# Editing a minibinder against a LysR family transcriptional regulator

The target is a LysR family transcriptional regulator from Gammaproteobacteria, possibly a single domain of it.

Target sequence: MLNPVWLKSLVAIVQTGSFQSAARALGLAQPTVSQHLQKLEEQVGVTLVQRSRSGCQPTTRALAFMPHATALLDMHARALEALHGNRERVGASSNIGTYLLLPFVRNYLTTANERGEVDLRIAANPDVADQLLAGQLDAAIMEWWP

Starting binder: MRIKDVEGSRIETEEFIIDILTITDKDDDKELLIPFIARKGTPMALAMEEGLLEKPAEEIKKLAKEEEEEEQ

Predicted structure:
């Protein structure tokens, strides 16, 4: 059974290109990140990362594995959130207050935020769009003027 | 903005459900688009599938009608 902690270290190493940057991103010591990778490689019986002069490189097998590793981590996180209650991450444009044309939706979002069911984030349209595409938001409400 | 009409449309992609409210300005026929975008399988996406935005669209049309009556 693949350990989520070790998978997080692998994903961070691949995404950042170095053990040091992965450790910083995870809030861990670099030897701990290196140990997680070693344990994962021992468990699966294949090399996933090769060190080089310019940093580290994922193997071809690691690259093929990455979508599956990411999906496992996402499902693990969703499972835990289901036990402790999920907060839906909703981004809304900074002009949403000006659009009191939709008081039902505003009341829904405000009530859900007060109940801890929604994490409402206000930002400019480009930032909301970027966060949605990056997977940092589950939903977005924006405005578009032609 | 003086509202002439409100229309709703839905676009689905592999990952998202998108409901777009299009509000037409009475004076110049320009359109304001308000997209509601939700990742499939989330609570907001499910609510949108159940008609979350139907009541807001009706409310906007109601307010536009009330403004016309006050002007006359």
């Amino acid at each position: 059974m693949l350990n989520p902690v070790w998978l997080k270290s692998l994903v961070a190493i691949v995404q950042t290109g170095s053990f040091q940057s992965a450790a910083r991103a995870l809030g861990l010591a670099q030897p701990t990140v290196s140990q997680h990778l070693q344990k994962l490689e021992e468990q699966v019986g294949v090399t996933l990362v090769q060190r080089s002069r310019s940093g580290c490189q994922p193997t071809t097998r690691a690259l093929a594995f990455m979508p599956h590793a990411t999906a496992l981590l996402d499902m693990h996180a969703r499972a835990l959130e289901a036990l402790h209650g999920n907060r839906e991450r909703v981004g809304a444009s900074s002009n949403i207050g000006t659009y009191l044309l939709l008081p039902f939706v505003r009341n829904y979002l405000t009530t859900a935020n007060e109940r801890g069911e929604v994490d409402l984030r206000i930002a400019a349209n480009p930032d909301v769009a970027d966060q949605l595409l990056a997977g940092q938001l589950d939903a977005a409400i924006m405005e578009w003027w032609p | 903005m003086r509202i002439k009409d409100v229309e709703g449309s839905r676009i689905e992609t592999e990952e998202f459900i998108i409901d777009i409210l299009t509000i037409t300005d009475k004076d110049d026929d320009k359109e304001l688009l308000i997209p509601f975008i939700a990742r499939k399988g989330t609570p907001m996406a499910l609510a949108m599938e159940e008609g979350l935005l139907e009541k807001p669209a009706e409310e906007i049309k109601k307010l536009a009608k009330e403004e016309e009556e006050e002007e006359q």

Every structure and outcome here comes from computer prediction, and none has been measured in an experiment.

1. What do F36W and R39L do to the starting binder, our first reference? On its third strand, F36 rests against target V105 and I141, while R39 hydrogen-bonds to the backbone of target L132, L137 and D138. Predicted affinity falls, and the reference stands. W36 adds a contact with target L101, and L39 reaches M75 but keeps only the backbone-to-backbone bond with D138. Leucine's side chain cannot donate hydrogen bonds, a plausible cost, though the larger ring at 36 may also matter.

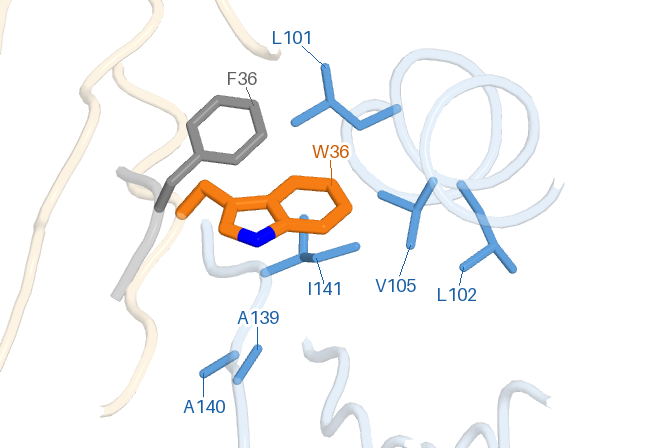
F36W near target L101, V105 and I141, with the old side chain gray, the new one orange and target residues blue. Throughout, dashed lines are the polar contacts of just the one model drawn; only those that persist from model to model count as bonds in the text.

2. Do E31D and L33E change anything? Both lie on the third strand by target W144 and P146: E31 grazes them, while L33 leans on both and shares a backbone hydrogen bond with W144. The modelled interaction is about as strong as before, so neither edit is kept. D31 has no lasting contact, and E33 only brushes target E143. This end of the strand seems to contribute little, or new contacts nearby compensate.

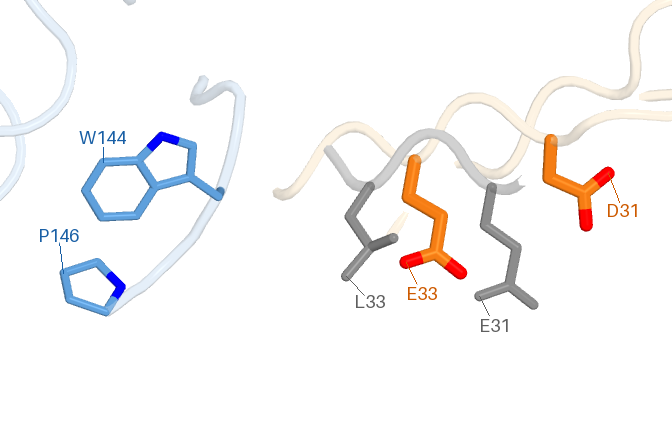
L33E and E31D beside target W144 and P146.

3. How does the binder fare with L32Y and E59H? L32, on the third strand, touches target Y99 and W145, while E59, in the second helix, has no regular partner. The variant is predicted to bind more tightly and becomes the reference. Y32 lies against target I96, H59 meets F104, and binder F36 gains L101 and F104. A histidine ring probably suits an aromatic neighbor better than a charged glutamate does, but the two edits are not tested separately.

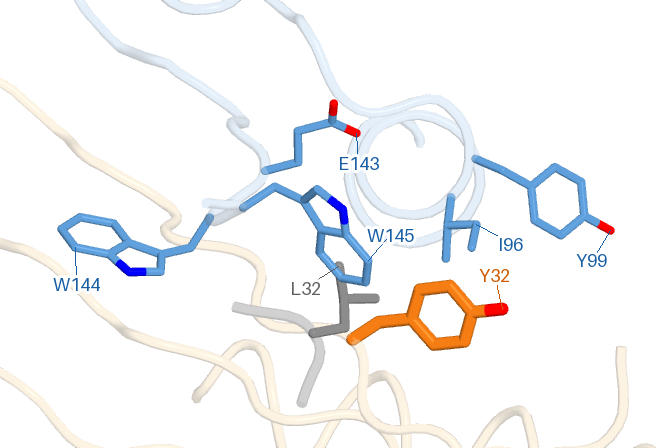
L32Y among target I96, Y99, W144 and W145.

4. What follows from I34V and P56A? The third strand's I34 sits against target I96 and G97, and the second helix's P56 against F104. Together the edits are expected to hurt, and both are dropped. A56 still reaches F104, but V34 makes only glancing contacts, and binder Y32 loses I96. Valine, one carbon shorter, may fall short of the target helix, while losing proline could loosen the start of the binder's helix.

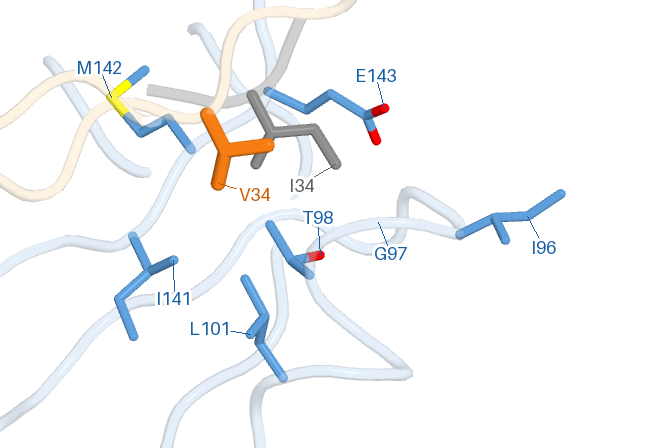
I34V with target I96, G97, L101 and I141.

5. What about T42S and P43F? The binder's loop residue T42 touches target D138, and P43, in the first helix, forms a backbone hydrogen bond with target Y108. Predicted affinity holds level, leaving the reference as it is. S42 skims target E88 and D138, while F43 bonds to E88 through its backbone and spreads over Y108, L109, A112 and N113. These added contacts bring no net benefit, and the structure does not show why.

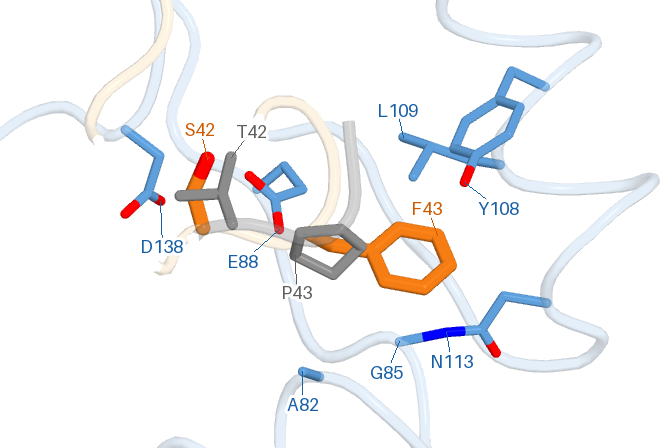
P43F and T42S near target E88, Y108, L109 and D138.

6. Suppose the edits are A38S and P43V instead? A38, on the third strand, lightly touches target D138 and A139, and P43 has its backbone bond to Y108. The modelled interaction gets much weaker, and the variant is discarded. The prediction cannot place this binder reliably, so there are no new contacts to interpret. A hydroxyl may fit poorly beside the paired strands, or branched valine may disturb the helix, but both ideas are guesses.

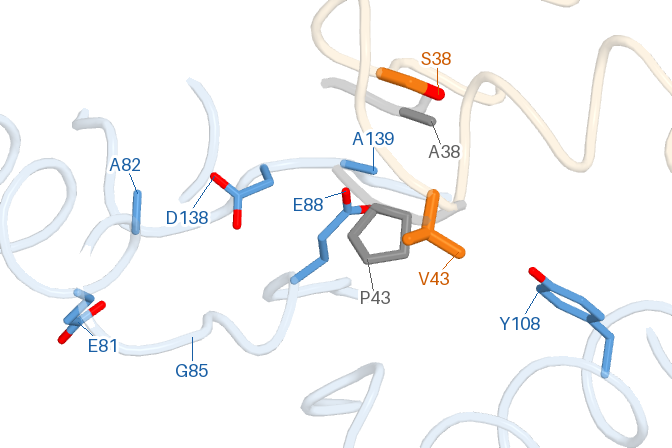
P43V and A38S with target E88, Y108, D138 and A139.

7. What is the effect of F16D with F36L? F16, on the second strand, covers target L132 and L133, and F36 touches L101, F104, V105 and I141. This variant is predicted to bind more weakly, so the reference remains. D16 makes no persistent contact, and L36 has only a light hold on its neighbors. Both sites are hydrophobic: aspartate is a poor partner for two leucines, and leucine probably fills less of the space than the ring did.

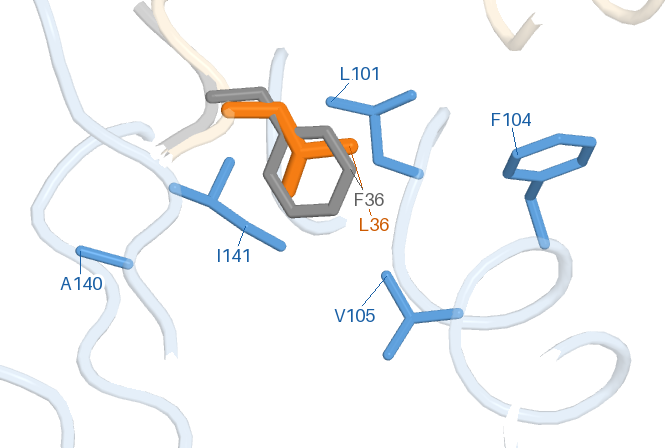
F36L facing target L101, F104, V105 and I141.

8. Where do Y32L and M48L lead? Y32 touches target I96, while M48, in the first helix, has no consistent target contact. Predicted affinity rises sharply, and this variant is the new reference. The restored L32 keeps I96, L48 joins the residues around target F104, and binder H59 gains P103. Leucine, less flexible than methionine, may help close a hydrophobic cluster around F104, although the reversal at 32 could contribute too.

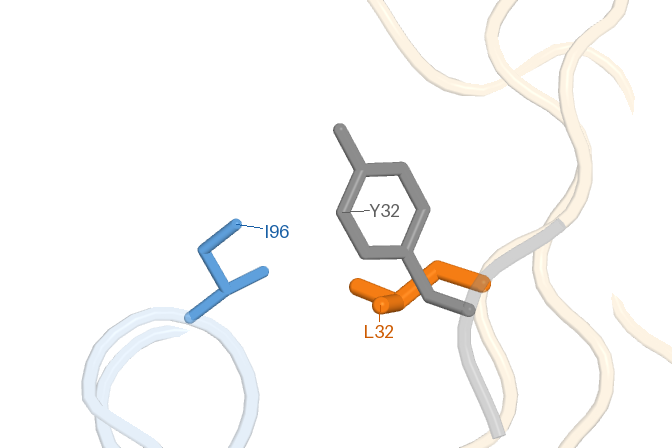
Y32L next to target I96.

9. How do F36M and T42Q compare with the reference? F36 now contacts target L101, F104 and I141, and T42 contacts D138. The modelled interaction weakens, and the edits are set aside. M36 trades F104 for V105, Q42 hydrogen-bonds to target R78, and binder R39 loses its backbone bond with D138. Tryptophan, leucine and methionine at 36 have each accompanied a decline, suggesting that phenylalanine's shape fits best, though each came with a second edit.

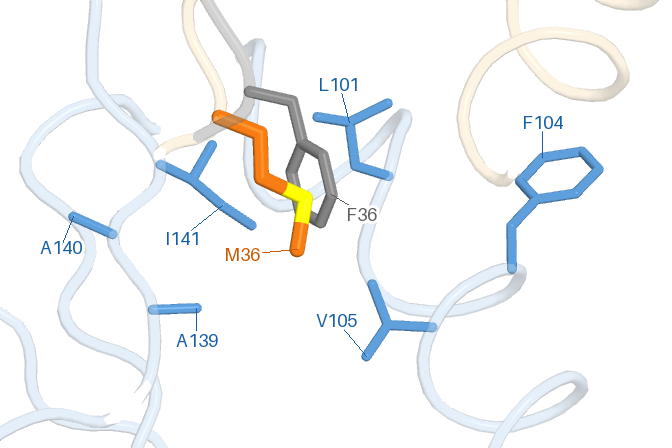
F36M among target L101, F104, V105 and I141.

10. What happens with P35H and L63V? On the third strand, P35 shares a backbone hydrogen bond with target M142 and touches M142 and W144; in the second helix, L63 touches P103. The pair is expected to hurt and is not carried forward. H35 keeps the bond, but its other contacts shift to W144 and W145, while V63 merely grazes L100. Proline may nestle better against M142, and valine has less reach and favors helices less than leucine.

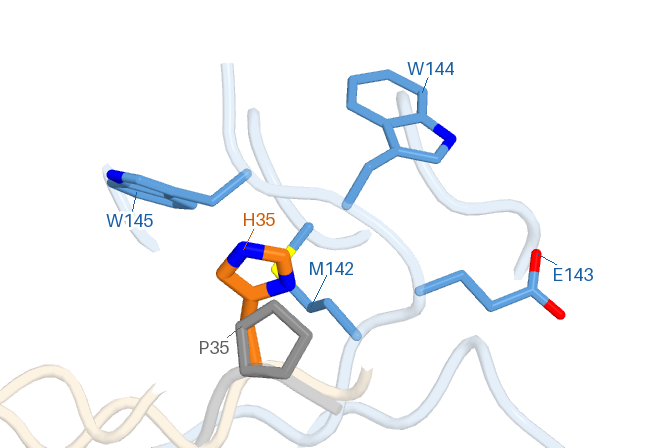
P35H alongside target M142, W144 and W145.

11. Does it matter if T42S is paired with K55A? Both are binder loop residues, with T42 against target D138 and K55 just reaching F104. Predicted affinity is essentially unchanged, as is the reference. S42 brushes E88 and D138, and A55 stays at the fringe of F104. With serine tolerated twice, threonine's methyl group looks dispensable, and so does the lysine's charge.

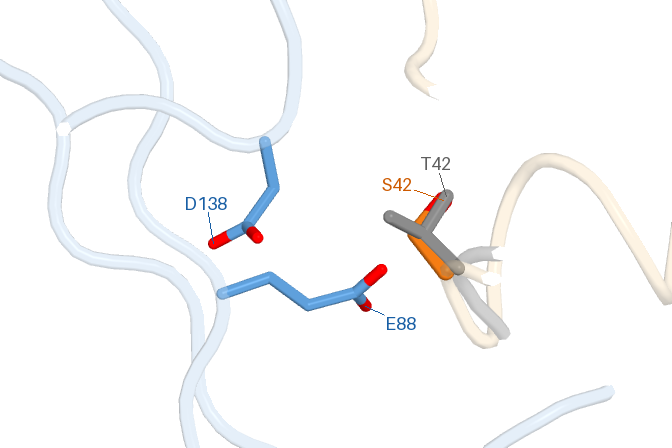
T42S near target E88 and D138.

12. What comes of I34F and L53E? I34 rests on target G97, and L53, in the loop between the binder's helices, touches F104, Y108 and A112. The variant is predicted to bind far more weakly and is left behind. F34 touches target S94, I96, G97 and E143, but E53 loses steady contact, and binder F36 slips off F104. A charge probably cannot replace leucine on that hydrophobic patch, and the ring at 34 may displace its neighbors.

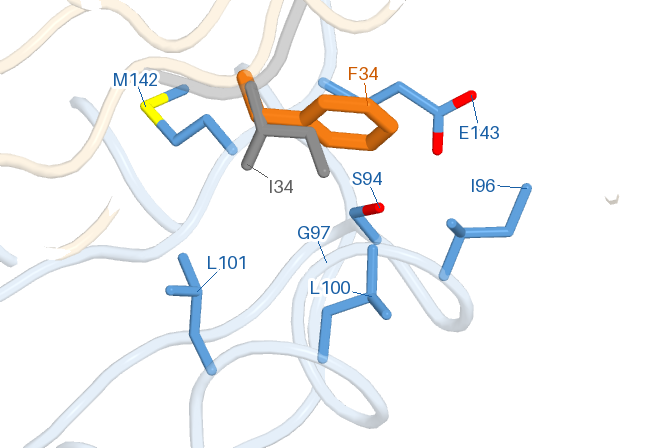
I34F with target S94, I96, G97 and E143.

13. And R39V together with L53Y? R39 bonds to the backbone of target L132, L137 and D138, while L53 covers F104, Y108 and A112. Predicted affinity drops steeply, so the reference holds. V39 retains its contacts with D138 but loses the other two bonds, and Y53 finds no stable partner. Either loss could be responsible. Since neither glutamate nor tyrosine stays on the patch, position 53 seems to need a compact hydrophobic side chain.

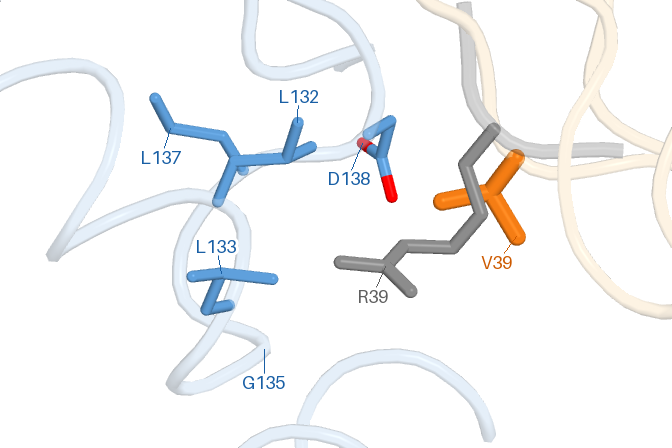
R39V beside target L132, L137 and D138.

14. What do I20Y and R39N bring? I20, on the second strand, has only slight contact with target W144, and R39 makes its bonds to L132, L137 and D138. These edits are expected to hurt badly, and neither is retained. Y20 has no lasting contact; N39 bonds to L137 and D138 but misses L132. Binder L48, H59 and L63 also lose contacts with the target helix. All three replacements for R39 lose the L132 bond, pointing to arginine's reach, though none is tested alone.

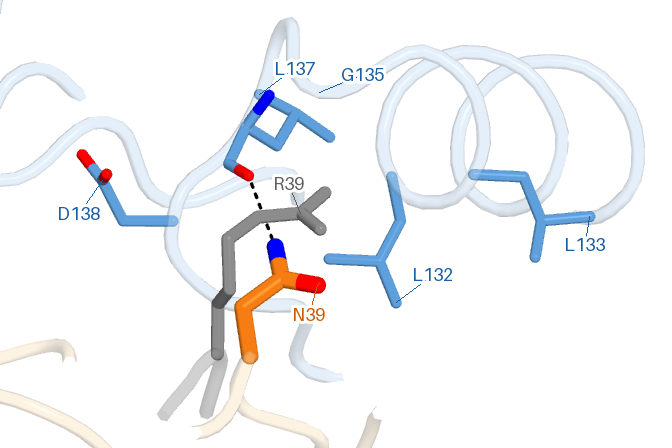
R39N beside target L132, L137 and D138.

15. How does the binder respond to L32S and K55R? L32 touches target I96, and K55 sits at the edge of F104. The modelled interaction shows no clear change, and the reference is kept. S32 lets go of I96, R55 stays peripheral, and binder P56 gains target L101. The contact from position 32 appears expendable, which hints that H59 and L48 mattered more than the edits that accompanied them.

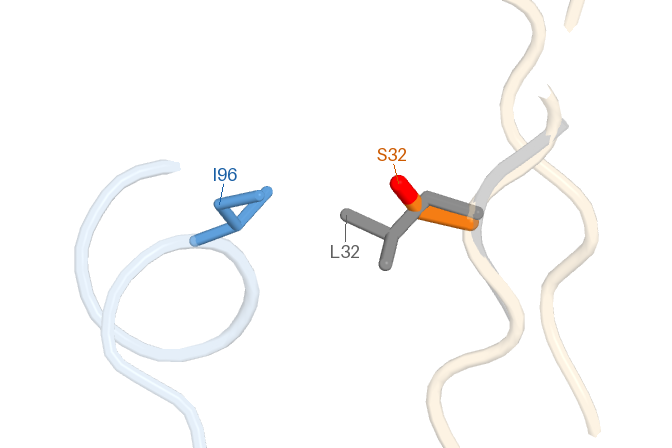
L32S next to target I96.

16. What results from P43K and A47F? In the first helix, P43 touches target E88, and A47 lightly meets Y108 and A112. Predicted affinity goes down, and the reference is not replaced. K43 forms a salt bridge with target E114, and F47 presses against F104, V105 and Y108, but binder F36 loses L101 and F104. The added ring may crowd out F36, a cost the salt bridge would not necessarily repay.

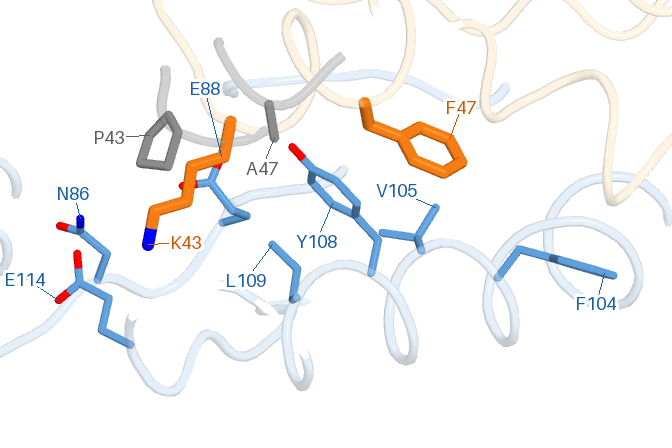
P43K and A47F near target F104, V105, Y108 and E114.

The best design overall is variant 8, which has a confidently modelled interface and is predicted to bind far more tightly than the starting binder. With position 32 back to leucine, it differs from the start only by M48L and E59H.

Final binder: MRIKDVEGSRIETEEFIIDILTITDKDDDKELLIPFIARKGTPMALALEEGLLEKPAEHIKKLAKEEEEEEQ

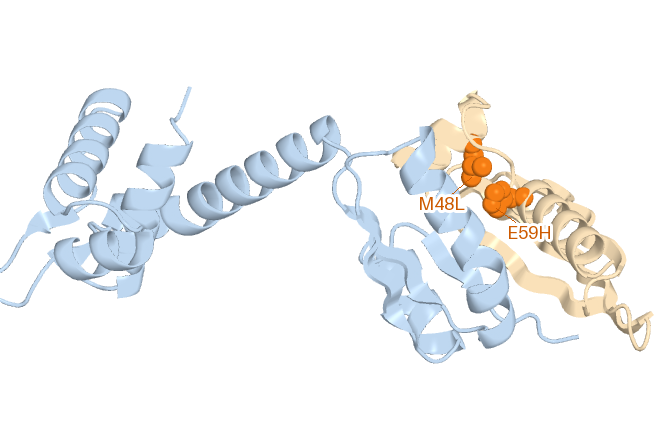
The final complex, with the target pale blue, the binder pale orange and the side chains that differ from the start as orange spheres.

What does this target want from a binder? The predictions favor a strand that pairs with its backbone, here through binder P35, I37 and R39 bonding to target M142, A140 and D138. At 39 they favor arginine, a long hydrogen-bond donor that also reaches the backbone of target L132 and L137, and at 16 a hydrophobic ring over L132 and L133.

They also favor close-fitting cover for the target helix around F104: phenylalanine at binder position 36, isoleucine at 34, leucine at 48, 53 and 63, proline at 56 and histidine at 59. Binder positions 31 to 33 and 55 appear tolerant, and 42 accepts serine.

The predictions argue against charges on the hydrophobic patches at binder positions 16 and 53, shorter side chains at 39, and extra bulk at 34, 47 or 53, even when it adds contacts. Because every variant carries two edits, each of these single-position preferences remains an inference.